User: How can a minibinder cover exposed leucines and aromatic rings while also satisfying the polar and charged groups around them? The target is a DUF1822 domain-containing protein from Cyanophyceae.

Target sequence: MDLFDPSIEQLVSEIIAVNYAWKKAQDLFDCADNYLANSLRDLKARLQLRLLRSYAPELVYLMTDTNVNVDYDEPVYGLQLMVSINGRKDAAHMPVRVAQKNLSVQELQQFIKS

Starting binder: QARRARSRAEKRRIFDEAERRISEAFERGDPDAEKIAEDIIEELVELFPDDVGLADVIERLLRLAARYKERRRRRRRRR

A model of the two together, with the target as the first chain:
Amino acid sequence: MDLFDPSIEQLVSEIIAVNYAWKKAQDLFDCADNYLANSLRDLKARLQLRLLRSYAPELVYLMTDTNVNVDYDEPVYGLQLMVSINGRKDAAHMPVRVAQKNLSVQELQQFIKS
Amino acid sequence: QARRARSRAEKRRIFDEAERRISEAFERGDPDAEKIAEDIIEELVELFPDDVGLADVIERLLRLAARYKERRRRRRRRR
């Protein structure tokens, strides 16, 4: 099998699967200080950044008005999809802190919809 | 980068070895087996930071560790 860049479907699927693995690692190893859970959360963020940067902001964007998310103890953006991918219109959440650290001011203005 | 060049077969061998190491730690009754499992899985996340398809393997290894932890818990009978 040749190596290829992932499709949007594959990337969204991977982000969701990493998100689930992150939650499972938290439950399995019994703390928020779990190094594995932290690494999975960071991996999720890297994949989400890849998604944002690989597609037009009309298709993949950040949403500023998100309900309180029980998986985070800090403000988050919802990573949203304009069309349904794999039966989903989102690719989980990203902390505001992570977005601000990794995206330029211009990128934030471009990707955020309010 | 070397991570992008890793073949599918090489990745499978690395994942199979991780599974073997986790199983061996639990099977020999290592008191640190949970930490060993956590460290092995974390190492894989660090080796393949951009690899699409990693999550399925990680989830499988987490399920393996969970099964061993449940076996330990039942043998102890909580008392």

Model: The starting design, our first template, lays helices 2 and 3 across target L28, F29, L36 and L40. Its backbone at G53, L54 and A55 hydrogen-bonds to target E14. All structures and outcomes here are computed predictions, untested by experiment. Residues belong to the binder unless marked as the target's.

User: What does I58→L do in helix 3?

Model: It is disfavored by the calculation. Isoleucine rests against target L40, whereas leucine only grazes target L40 and L43, and V45, E46 and A55 each lose a contact. Both side chains are hydrophobic and equal in size, so the position of the branch probably matters.

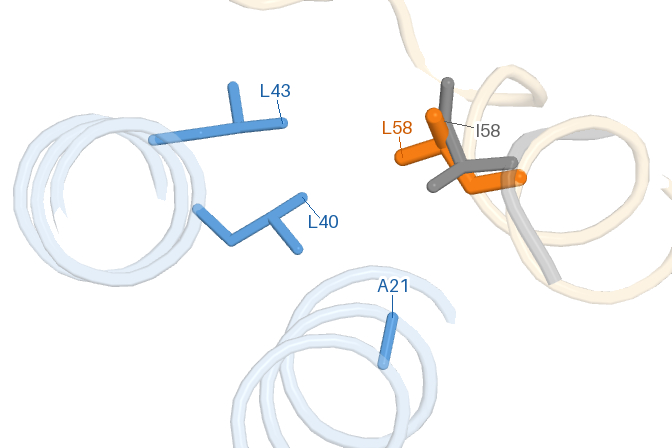
I58→L, with the old side chain gray, the new one orange, and target A21, L40 and L43 blue. In every panel, a dashed line is a polar contact in that particular model; some don't hold up in repeat predictions, and the text doesn't count them.

User: And K69→L, farther along that helix?

Model: This swap is predicted to stabilize the complex, and the mutant becomes the template. Lysine lies against target L28 and hydrogen-bonds to its backbone. Leucine keeps only the packing, which may suit this nonpolar spot because no charge has to shed water. Helix 2 also trades some contacts for others, gaining E34 against target F29 and a hydrogen bond from D39 to target Y35.

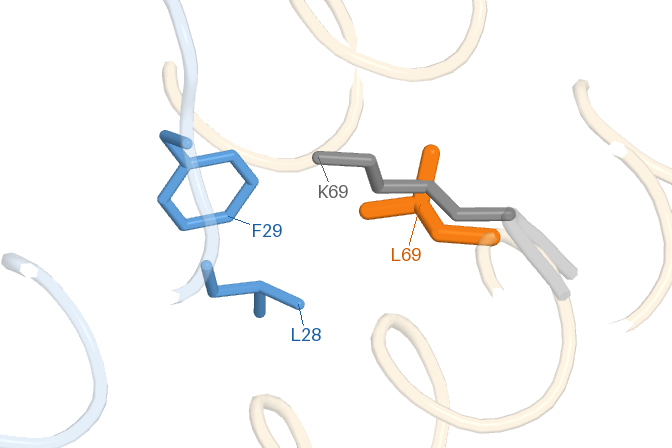
K69→L beside target L28 and F29.

User: What about D39→E/A65→P?

Model: The pair is computed to be strongly unfavorable. In the template, D39 bonds to target Y35 and A65 brushes target L28, but the mutant cannot be placed reliably. Proline may disrupt helix 3, though its effect cannot be separated from that of lengthening D39.

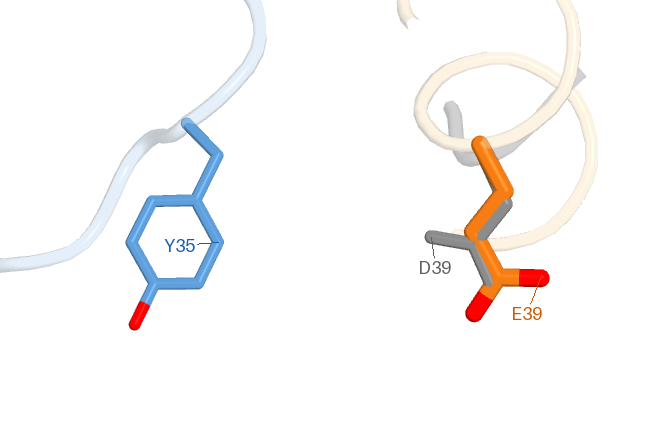
D39→E near target Y35.

User: How does E38→K/A55→G fare?

Model: It is predicted to destabilize the complex. Lysine still meets target F29 and L36 but loses glutamate's packing on target Y35 and the hydrogen bond to that residue's backbone. Glycine keeps the backbone bond to target E14 but, lacking a methyl group, no longer nestles against target E14, A17 and V18. Either swap could be responsible.

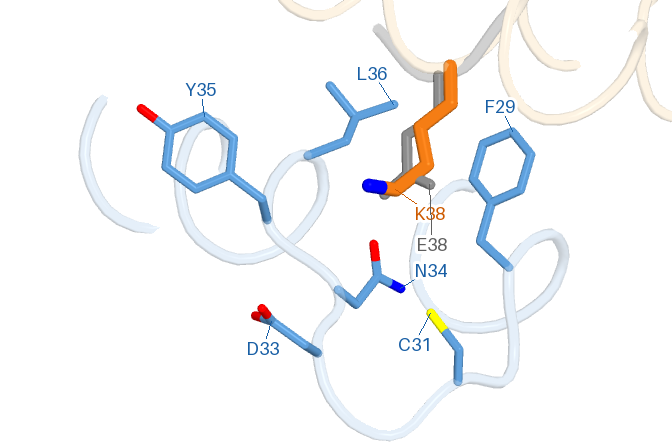
E38→K among target F29, Y35 and L36.

User: What happens with E42→K in helix 2?

Model: The calculation strongly disfavors it. Lysine stays against target Y35 but loses the hydrogen bond to target S39, while E38's packing and D39's bond with target Y35 disappear. Reversing the charge may unsettle this whole patch.

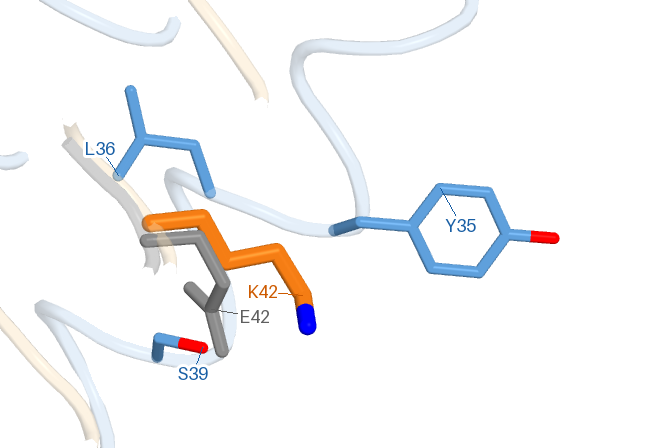
E42→K beside target Y35, L36 and S39.

User: And D50→P, in the loop before helix 3?

Model: This is predicted to destabilize the complex greatly. D50 makes a backbone hydrogen bond with target R50, and with proline no dependable arrangement emerges. Proline lacks an amide hydrogen and restricts the backbone, so it may distort the loop that leads toward target E14.

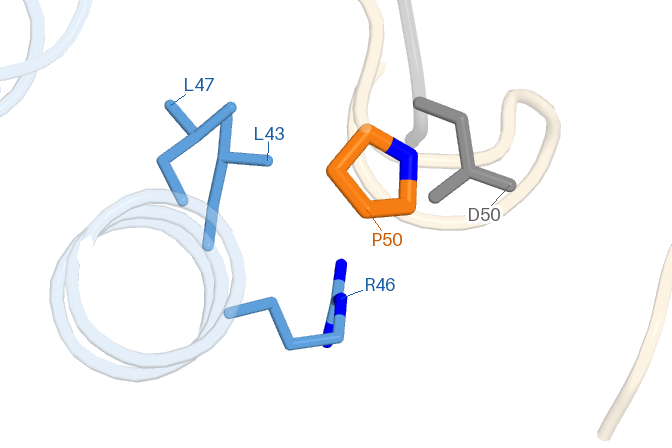
D50→P near target L43, R46 and L47.

User: Does R4→I in helix 1 matter?

Model: It is computed to be neutral, so the template stays. Arginine only skims target F4, and isoleucine has no lasting contact. Contacts elsewhere shift without a net benefit.

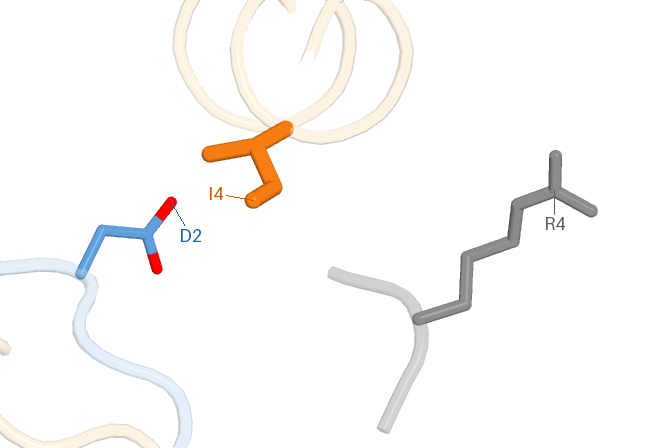
R4→I near target D2, with the old binder overlaid on the new pose.

User: What does E34→R do in helix 2?

Model: It is heavily disfavored by the calculation. Both residues touch target F29, but arginine loses the hydrogen bond to the backbone of target D30. The D39 bond to target Y35 and the D50 bond to target R50 also vanish. A plausible reason is that glutamate can accept a backbone hydrogen bond, whereas arginine's side chain is a donor.

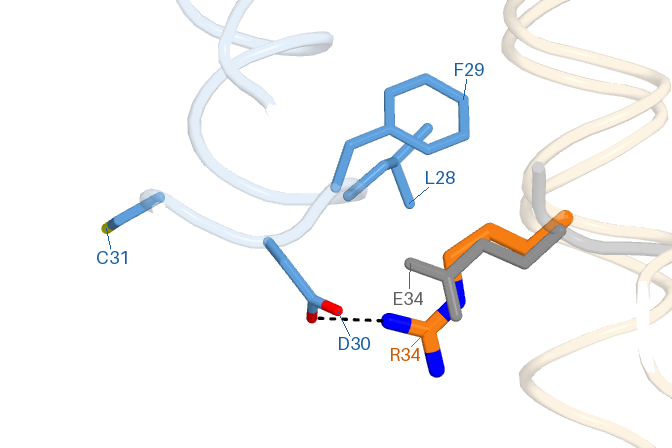
E34→R beside target F29 and D30.

User: What about R4→E?

Model: The prediction is essentially unchanged, and R4 stays. A glancing contact with target F4 gives way to one with target D2. Positive, negative and nonpolar side chains fare alike here, suggesting a peripheral position.

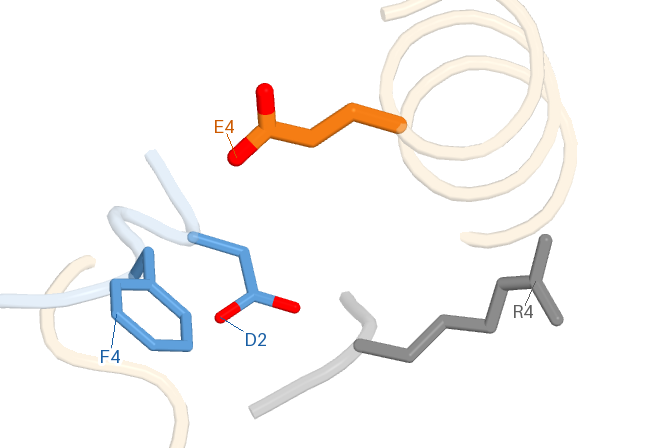
R4→E near target D2 and F4, with the old binder overlaid on the new pose.

User: How does E38→Q/E42→Y come out?

Model: The pair is favored by the calculation and joins the template. Glutamine keeps the packing against target F29, Y35 and L36, without the bond to target Y35's backbone. Tyrosine gives up the bond to target S39 but spreads across target Y35, L36 and S39. Meanwhile E46 bonds to that serine and V45 regains target L40. Broader coverage with less buried charge may explain the gain, but neither swap is isolated.

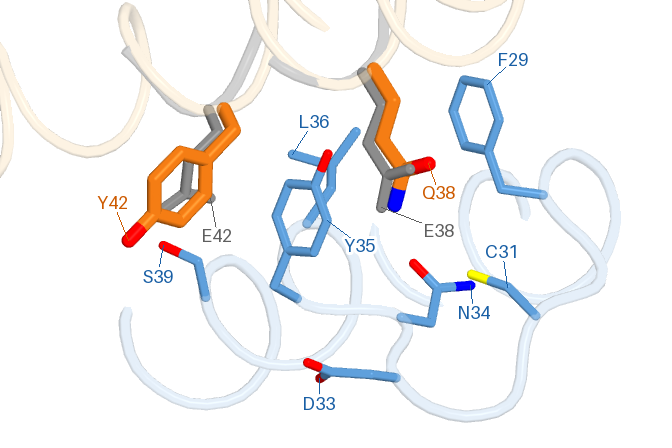
E38→Q/E42→Y with target F29, Y35, L36 and S39.

User: And E59→L in helix 3?

Model: It is computed to be favorable and is carried forward. Glutamate leans on target Y20, while leucine reaches both target Y20 and A21. A ring and a methyl group probably suit a hydrocarbon neighbor better than a carboxylate.

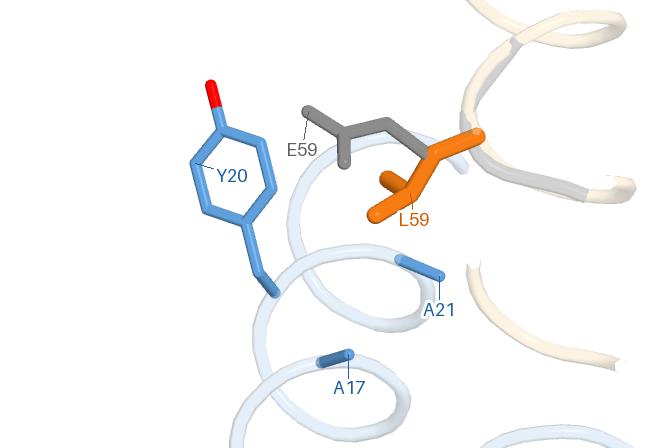
E59→L beside target A17, Y20 and A21.

User: What does A65→R do?

Model: The calculation disfavors it, so alanine stays. Alanine scarcely reaches target L28, whereas arginine bonds to its backbone and lies against target L28 and F29. A salt bridge also appears between D50 and target R46. These added contacts do not explain the result.

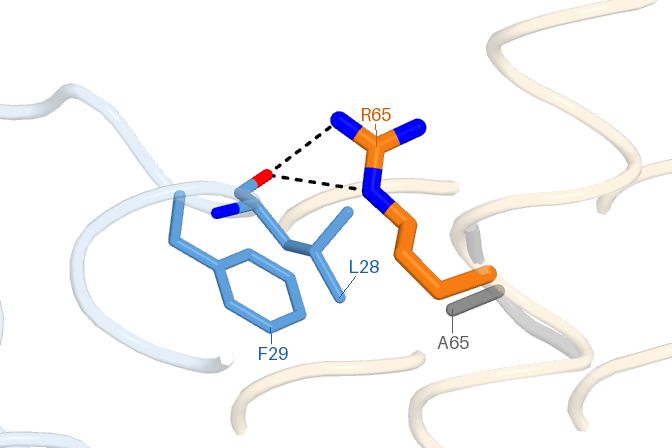
A65→R beside target L28 and F29.

User: What about R76→Q, near the end of helix 3?

Model: Predicted stability is about the same, and the swap is not kept. Neither residue holds a contact with the target, although L59 picks up target A17.

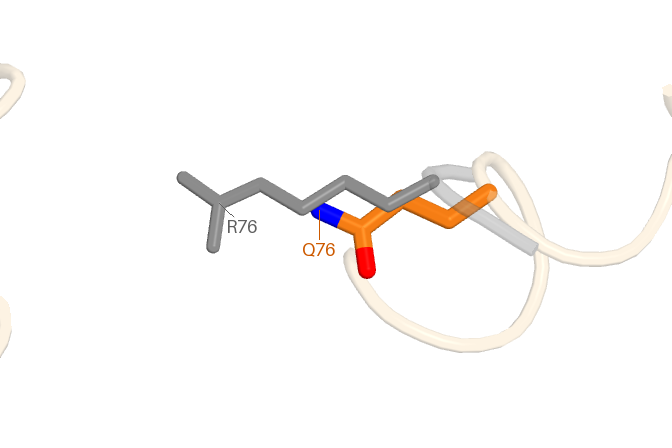
R76→Q, with no target residue close enough to draw.

User: How does Y42→L compare?

Model: It comes out level in the calculation, so tyrosine remains. Leucine covers target Y35 and L36 but not target S39, and Q38 and D39 lose contacts in that patch. An aromatic ring therefore seems unnecessary at 42, at least alongside Q38.

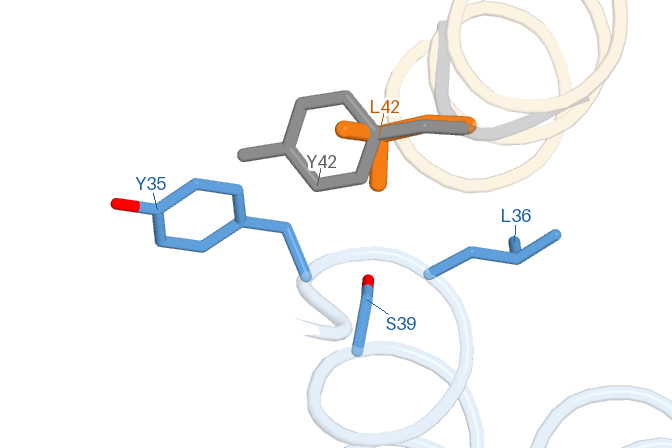
Y42→L beside target Y35, L36 and S39.

User: And P49→Q/E70→D?

Model: This mutant is neither favored nor disfavored by the calculation, and the template stands. In the loop, proline lightly touches target L43 and R46, while glutamine packs against target R46 and hydrogen-bonds to it. Position 70 makes no steady contact either way.

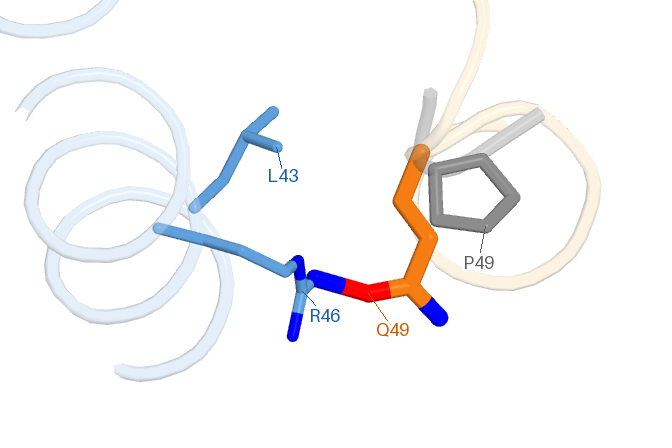
P49→Q, from P49→Q/E70→D, near target L43 and R46.

User: What about A5→L/P49→Q?

Model: It is also computed to be neutral and is not adopted. Position 5 stays off the target, and Q49 again engages target R46. That bond brings no net gain in either pairing, perhaps because it merely replaces bonds to water.

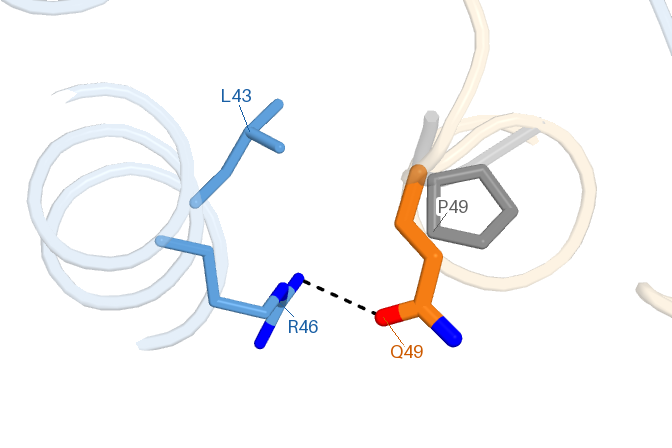
P49→Q, from A5→L/P49→Q, near target L43 and R46.

User: Which design is best overall?

Model: The template carrying E38→Q/E42→Y/E59→L/K69→L is strongly favored over the start by the calculation, and its interface is predicted with confidence.

Final binder: QARRARSRAEKRRIFDEAERRISEAFERGDPDAEKIAQDIIYELVELFPDDVGLADVILRLLRLAARYLERRRRRRRRR

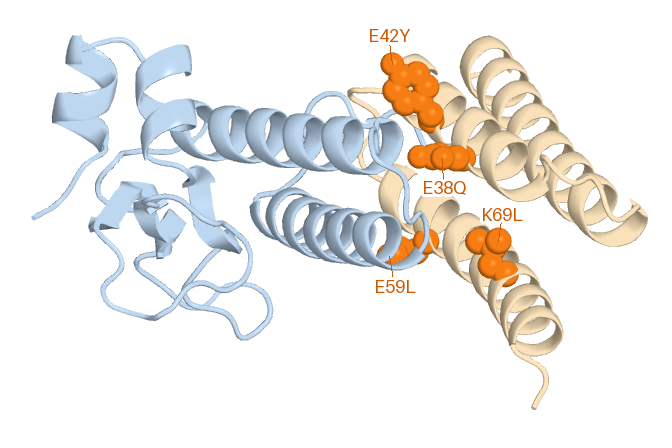
The final complex, with the target pale blue, the binder pale orange and the side chains that differ from the start as orange spheres.

User: What does this target want from a binder?

Model: The predictions favor a nonpolar face on helix 3: A55 against target A17 and V18, isoleucine at 58 against target L40, leucine at 59 on target Y20 and A21, L62 by target A25 and F29, and leucine at 69 on target L28.

On helix 2, they favor glutamine at 38 together with tyrosine or leucine at 42, covering target F29, Y35 and L36. Polar residues flank that patch, with E34 beside target F29, D39 bonding to target Y35 and E46 to target S39. The backbone of residues 53 to 55 holds target E14.

They argue against positive charge at 34 or 42, leucine at 58, arginine at 65 and proline at 50. Lysine at 38, glutamate at 39, glycine at 55 and proline at 65 are suspect only from paired swaps. The swaps at 4, 5, 49, 70 and 76 make little predicted difference. Overall, the predictions favor well-fitted, uncharged side chains over the target's hydrophobic patches more than they favor extra hydrogen bonds.